An isoleucine near the C-terminus of the target, a MutT/nudix family protein, is touched by two helices of the 90-residue minibinder studied here. Every structure and binding outcome below comes from prediction, with no measurement behind it.

Target sequence: MGYVEDLRTLVGNQPFLLVRPSVAILNEKGQILLVKYQDQTWGIPGGLMELGETVEECIRREVKEEINIEIGSVQLFGVYSGEKLYTKLKNGHEYYNIIIGYLCTEYNGQLKPDGNEVIEAEFFDLNKIPEKTDPYIKQKLEQLGPKLQFILRASQ

Starting binder: MKATVATLLKLLKIANSLIEERAKAGGDDDDIKRIRRKLISIAVIVLAKDDDDDDDDDDNEEEIKKLYKEIMDVLREVLGFFSNKAAQQQ

Modelled complex:
């Protein structure tokens, strides 16, 4: 029985906070790795933190489990929270997520979705993010894309 | 001299231009791919600071110095490649 399930048993249907470490993995072309979930939505790799692990350990475990990738050095990018990170599941359970976002550009292995939680994994141009992507993530990536491309253009 | 986010953005463009010149001269080898990934990592972090509406410049000063040093390390590595190539051509 996992930590979140145990907590839900104690608090019933009341909303509570979840910690979701996540990692933006970028390749040398500036494309971001997204994963597709069973509900057909795209998001950044990561998942729920377990008791006793560090945020970085969580990220490495989740990426390995979800898409079979080993990641190298990670760098804290930002912490996101608030009303825009509210989630309500089909069973009526409510959460406010705290996303601890990391950046990584070092990785090894072949993308291999686990077939359970994650059904697809793919690198996308920041200007071509899939339509069914988490709206908050999509907004942030669309803001970043043009600025990064401006830096990456060759000098004339 | 007081480094700013604007300064870092200008340096990132210069570094990218030199990286691409190196790629033309020496090909897309594993070293150039590693350097590109490093540049992209730094660029994303600098761009995140550019979007921050926080007016407290003093809190950012040490991180801006650190990012500046990281960009200079990239520049030195790319410039070292050009120095070695020139020596090999006589």
């Amino acid at each position: 029985m996992g930590y979140v399930e145990d907590l839900r048993t104690l608090v019933g249907n009341q909303p509570f906070l979840l910690v979701r470490p996540s990692v933006a993995i970028l390749n040398e072309k500036g494309q971001i790795l997204l994963v597709k979930y069973q509900d057909q939505t795209w998001g950044i790799p990561g998942g729920l933190m377990e008791l006793g692990e560090t945020v970085e350990e969580c990220i490495r475990r989740e990426v390995k489990e979800e898409i079979n990738i080993e990641i190298g050095s990670v760098q804290l990018f930002g912490v996101y929270s608030g009303e825009k990170l509210y989630t309500k599941l089909k069973n009526g359970h409510e959460y406010y997520n705290i996303i601890i976002g990391y950046l990584c550009t070092e990785y090894n292995g072949q993308l291999k979705p686990d077939g359970n939680e994650v059904i697809e994994a793919e690198f996308f141009d920041l200007n071509k993010i899939p339509e069914k992507t988490d709206p908050y993530i999509k907004q942030k990536l669309e803001q970043l894309g043009p600025k990064l491309q401006f830096i990456l253009r060759a000098s004339q | 001299m007081k480094a700013t986010v604007a300064t870092l953005l200008k340096l990132l463009k210069i570094a990218n231009s030199l990286i691409e010149e190196r790629a033309k001269a020496g090909g897309d080898d594993d070293d150039i791919k590693r350097i590109r990934r490093k540049l992209i990592s730094i660029a994303v972090i600098v761009l995140a600071k550019d979007d921050d509406d926080d007016d407290d410049d003093d809190d950012n000063e040490e991180e801006i110095k650190k990012l500046y040093k990281e960009i200079m390390d990239v520049l030195r590595e790319v410039l070292g490649f050009f120095s070695n190539k020139a020596a090999q051509q006589q």

That isoleucine is Ile151. Binder helix 1 meets the target from Phe150 to Leu152, while helix 2 also reaches across Leu26, Phe77, Leu103 and Leu144. All mutations are in the binder. Each mutant is built on and compared with the working design, the best so far, which is initially the starting binder.

What follows from K13R, given that Lys13 in helix 1 packs on target Phe150 and hydrogen-bonds to its backbone? Computed binding holds level, and the mutation is not kept. Arginine preserves both interactions and adds contact with target Ile151. The two long, positive side chains appear to do much the same job.

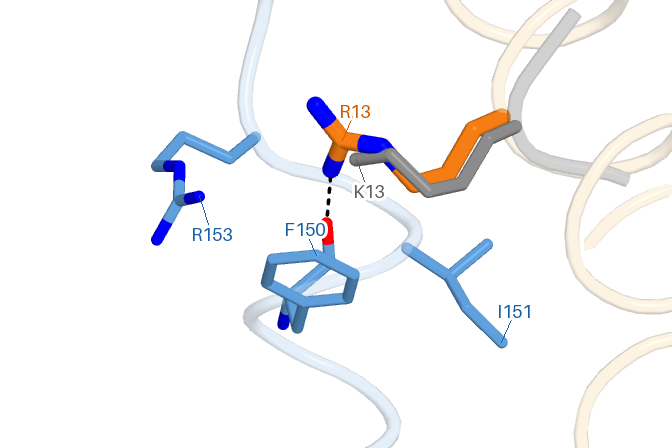
K13R beside target Phe150, Ile151 and Arg153, with the old side chain gray, the new one orange and target residues blue. The close-ups each come from a single predicted structure, whose polar contacts are dashed; the description keeps to bonds found in a majority of the models.

How does L12Y+R37H+L39Y+V44L fare? Leu12 rests on target Ile151, while in helix 2 Arg37 meets target Glu28 and Thr105, Leu39 grazes Leu152, and Val44 sits against Phe77, Leu103, Leu144 and Leu148. The mutant is predicted to bind far worse and is discarded. It has no reliable modelled placement. Larger side chains may crowd the hydrophobic contact, but no single mutation can be blamed.

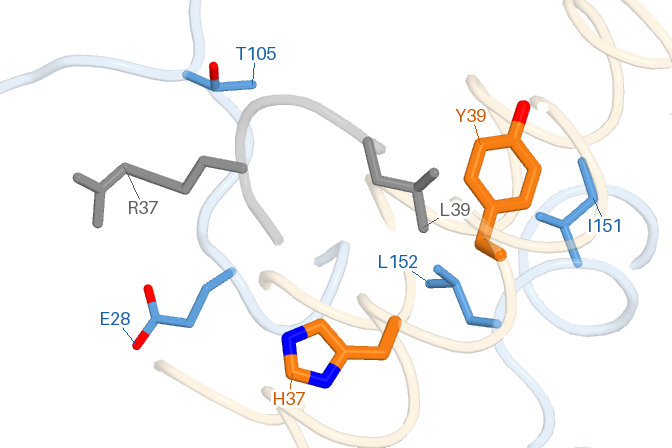
R37H and L39Y, overlaid on the earlier design's pose, with target Glu28, Thr105, Ile151 and Leu152.

What does S17N+R37S+V44M+A48W do? Ser17 in helix 1 brushes target Ser155, Arg37 and Val44 have the contacts just described, and Ala48 in helix 2 touches target Phe77. The mutant scores about even with the working design, which stays. Trp48 spreads over target Phe77, Tyr80, Lys140 and Leu144, hydrogen-bonding to Tyr80, and Met44 shifts toward Leu26. Asn17 remains marginal, while Ser37 keeps a backbone hydrogen bond to target Thr105 but loses arginine's packing. Gains and losses may cancel.

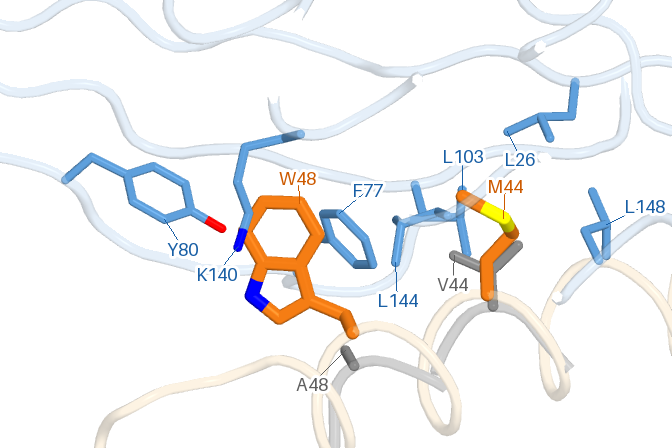
V44M and A48W among target Leu26, Phe77, Tyr80, Leu103, Lys140, Leu144 and Leu148.

What is the effect of S41F, where Ser41 in helix 2 only skims target Gln75, Leu103 and Thr105? Computed binding goes up, and this mutant becomes the working design. Phe41 packs against all of these residues. The ring probably covers surface that the small, polar serine left open, and as the sole mutation it accounts for the gain.

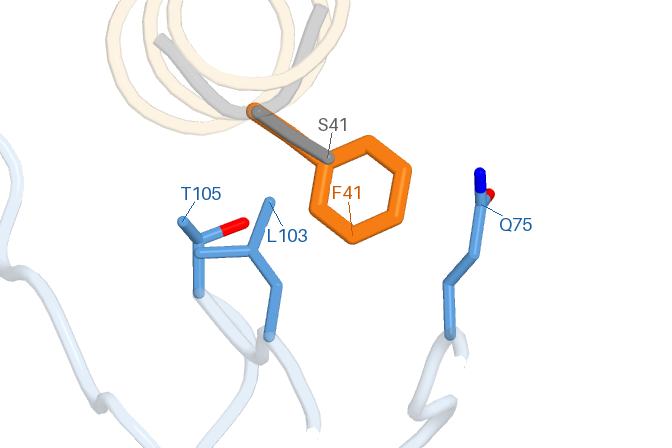
S41F against target Gln75, Leu103 and Thr105.

How does K13R+K33D+L47I compare? Lys13 holds target Phe150, and in helix 2 Lys33 lies against target Glu28 while Leu47 contacts Leu144, Lys147, Leu148 and Ile151. The mutant is superior by the score, so all three mutations carry forward. Arg13 packs on target Phe150, Ile151 and Ala154 without lysine's hydrogen bond, Ile47 keeps leucine's partners, and Asp33 brings a negative charge near the negative Glu28. These contacts offer no clear explanation, especially as K13R alone was neutral earlier.

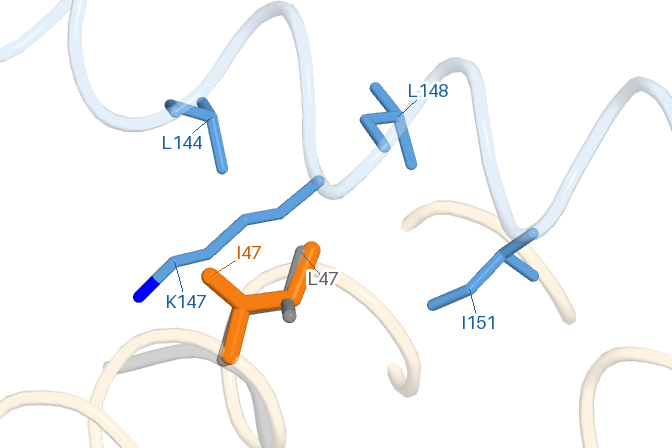
L47I beside target Leu144, Lys147, Leu148 and Ile151.

What happens with L9Y, when Leu9 in helix 1 leans on target Ile151? Predicted binding is essentially unchanged, and leucine stays. Tyr9 touches the same isoleucine, so the larger ring seems to fit without finding another partner.

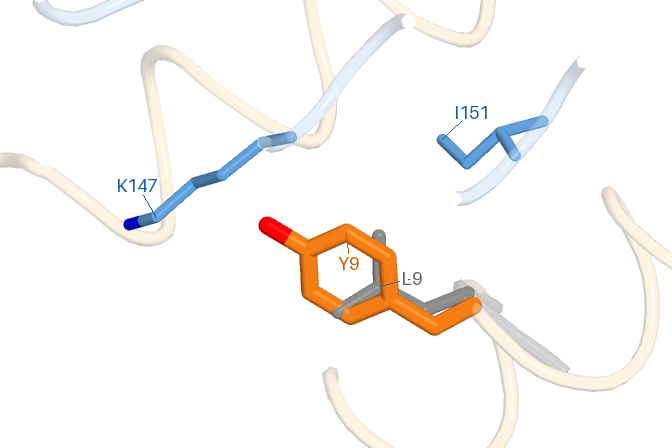
L9Y near target Lys147 and Ile151.

What comes of I45M, which replaces a helix 2 residue packed on target Leu103? The mutant scores alongside the working design and is set aside. Met45 extends to target Gln75 as well, and binder Ala43 gains contact with Ile151, but these additions are apparently too modest to matter.

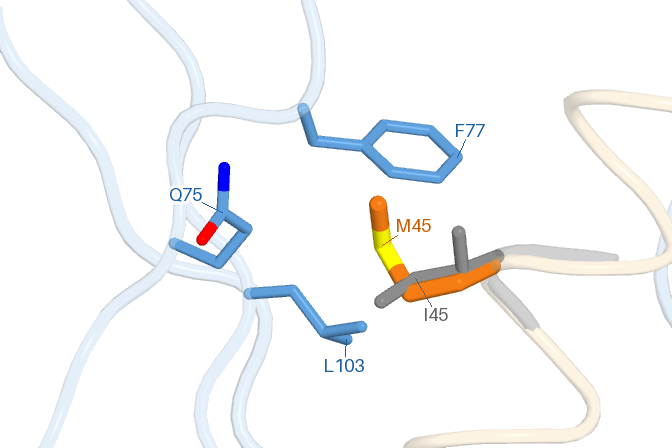
I45M with target Gln75, Phe77 and Leu103.

Where does L12I+F41M+I45V land? Leu12 contacts target Ile151, Phe41 covers target Gln75, Leu103, Cys104 and Thr105, and Ile45 shares Leu103. Computed binding goes down sharply, and the mutant is dropped. Ile12 and Met41 retain the old partners, whereas Val45 hardly reaches the target. Losing the ring and shortening its neighbour may loosen the packing over Leu103, though such small contact changes do not fully explain the fall.

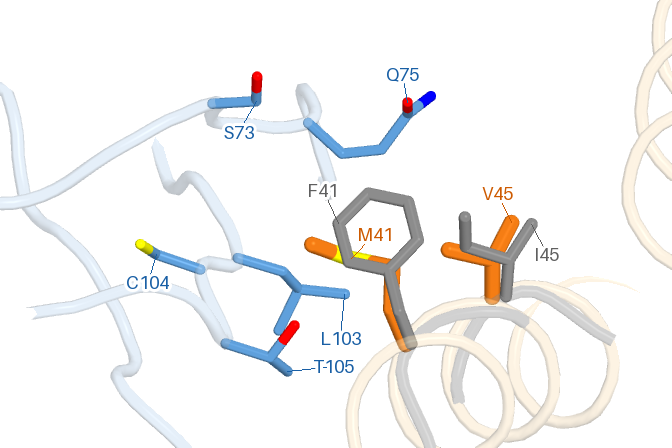
F41M and I45V facing target Ser73, Gln75, Leu103, Cys104 and Thr105.

What does R13L+N16A+I47M bring? Arg13 lies on target Phe150, Ile151 and Ala154, Asn16 in helix 1 packs on target Leu152 and hydrogen-bonds to its backbone, and Ile47 sits among Leu144, Lys147, Leu148 and Ile151. The mutant is far inferior by the score and is not kept. Its position on the target is uncertain. Alanine's side chain cannot supply the hydrogen bond, which is one plausible cause, but the other two mutations may contribute.

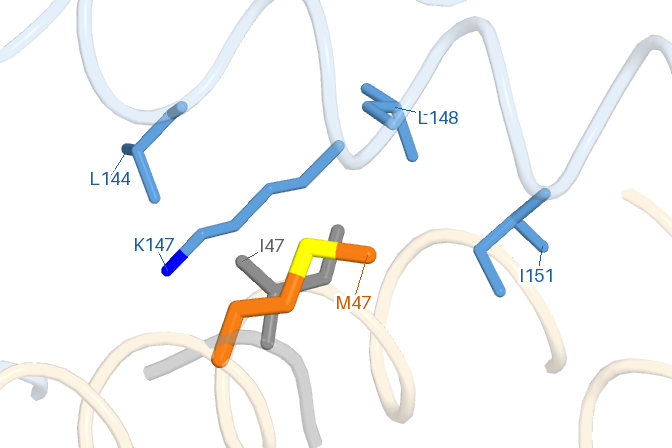
I47M with target Leu144, Lys147, Leu148 and Ile151.

How does I40K turn out, given that Ile40 in helix 2 nestles against target Leu26, Glu28 and Leu152? It is predicted to bind much worse, so isoleucine remains. The prediction no longer settles on a dependable complex. Although Glu28 might seem to invite a positive charge, burying lysine beside the target's leucines probably costs more than any salt bridge could repay.

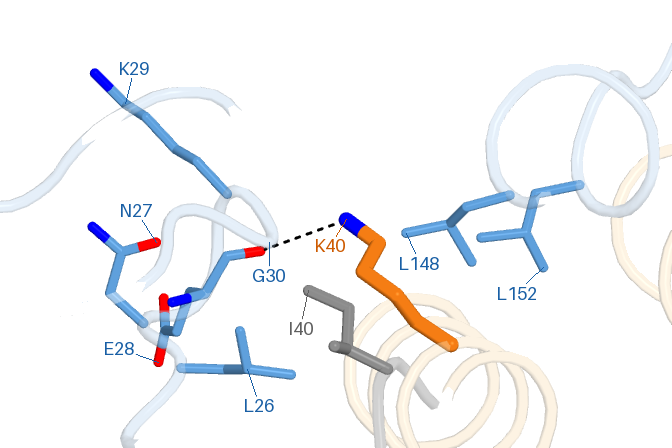
I40K among target Leu26, Asn27, Glu28, Lys29, Gly30, Leu148 and Leu152.

What results from L9Y+A25E+F81W+F82Y? Leu9 touches target Ile151, while Ala25 in helix 1 and Phe81 and Phe82 in helix 3 make no consistent target contact. Computed binding stays about where it was, and none of these mutations is adopted. Tyr9 again meets Ile151 and the others remain off the interface, which probably explains the tie.

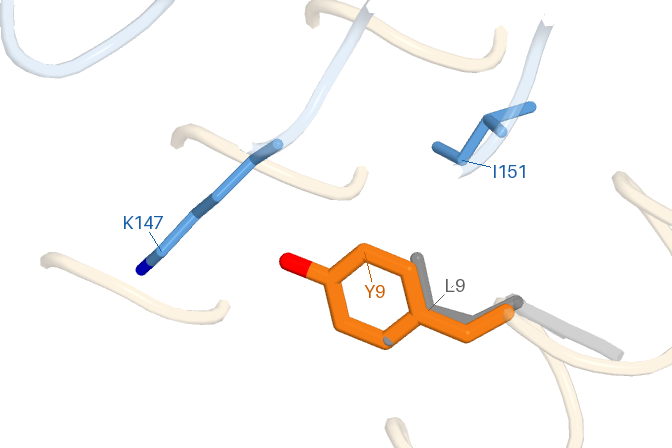
L9Y alongside target Lys147 and Ile151.

What is the outcome of R34K, at a helix 2 position with no lasting target contact? By the score the two designs are comparable, and arginine is retained. Lys34 also stays clear of the target and carries the same charge, so the interface likely sees little difference.

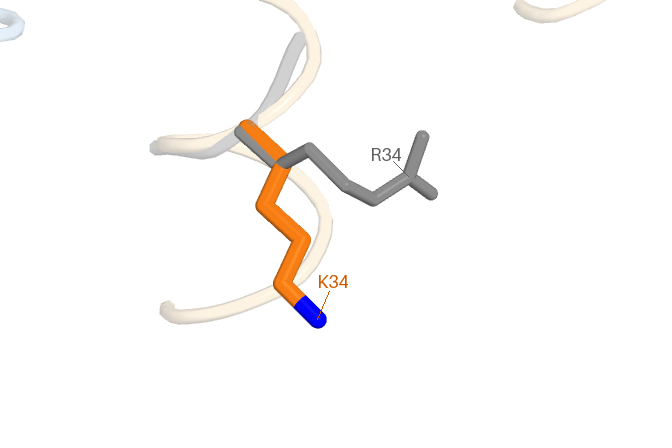
R34K, with no target residue close enough to be drawn.

How does L9M perform in place of the leucine on target Ile151? It is predicted to bind about as well, leaving the working design unchanged. Met9 keeps that contact. With leucine, tyrosine and methionine all similar, this position appears tolerant of different large, mostly nonpolar side chains.

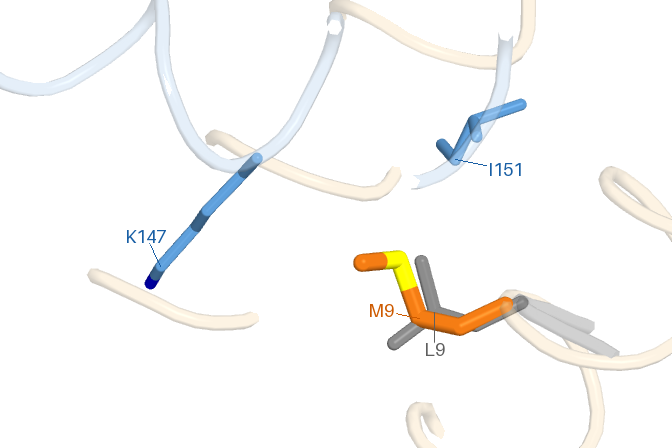
L9M next to target Lys147 and Ile151.

What follows from I40V+I45F+D51L+E70Q? Ile40 contacts target Leu26, Glu28 and Leu152, Ile45 touches target Leu103, Asp51 in helix 2 forms a salt bridge with target Lys147, and Glu70 in helix 3 is off the interface. The mutant scores above the working design and replaces it. Val40 stays on target Leu26 and Leu152, trading Glu28 for Gly30, and Phe45 spans Gln75, Phe77 and Leu103. Leu51 exchanges the salt bridge for packing on target Gln143 and Lys147, while Gln70 makes no steady contact. Binder Arg13 and Asn16 also gain hydrogen bonds to the target backbone. Broader nonpolar coverage is a plausible reason, but the credit cannot be divided.

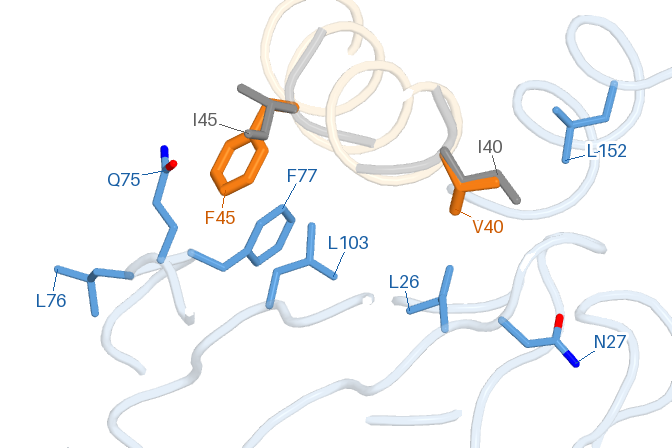
I40V and I45F with target Leu26, Asn27, Gln75, Leu76, Phe77, Leu103 and Leu152.

What does L12V+R13K+F41A+F45A do? Leu12 packs on target Ile151, and Arg13 rests on Phe150 and Ile151 while hydrogen-bonding to the backbone of Ile151 and Arg153. Phe41 and Phe45 together cover target Gln75, Phe77, Leu103 and Thr105. The mutant scores far below the working design and is rejected. No trustworthy binding arrangement emerges. Since lysine served at position 13 earlier, removing both rings and shortening Leu12 is the likelier cause.

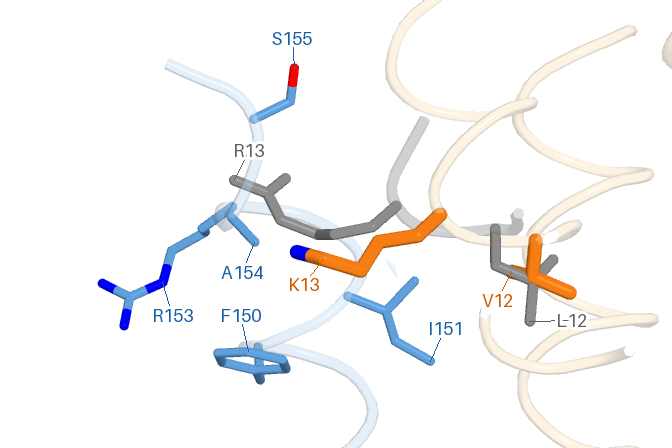
R13K and L12V near target Phe150, Ile151, Arg153, Ala154 and Ser155.

The best design overall carries K13R+K33D+I40V+S41F+I45F+L47I+D51L+E70Q. It is predicted to bind far better than the starting binder, and its interface is modelled with confidence.

Final binder: MKATVATLLKLLRIANSLIEERAKAGGDDDDIDRIRRKLVFIAVFVIAKDLDDDDDDDDNEEEIKKLYKQIMDVLREVLGFFSNKAAQQQ

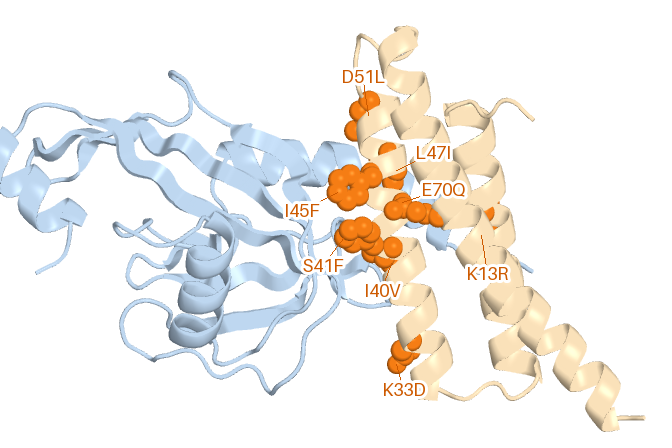
The whole final complex, with the target pale blue, the binder pale orange and side chains that differ from the start as orange spheres.

For this target, the predictions favor a continuous hydrophobic face on binder helix 2. The clearest evidence supports phenylalanine at position 41, over target Gln75, Leu103 and Thr105, and a nonpolar residue such as isoleucine or valine at 40, against Leu26 and Leu152. The best design extends that face with Val44 and Phe45 over target Phe77 and Leu103, Ile47 between Leu144 and Ile151, and Leu51 along Lys147, although none of these was tested alone. At the margins, binder Arg37 and Asp50 form salt bridges with target Glu28 and Lys147, respectively.

On helix 1, the favored designs keep Leu12 on target Ile151, with arginine or lysine at 13 and asparagine at 16 offering hydrogen bonds to the nearby target backbone. The substitutions tried at position 9 and away from the interface offer little on their own. The predictions argue against lysine at 40 and, less directly because the mutations came in groups, against replacing Leu12, shrinking the side chains at 41 and 45, or removing the polar groups at 13 and 16.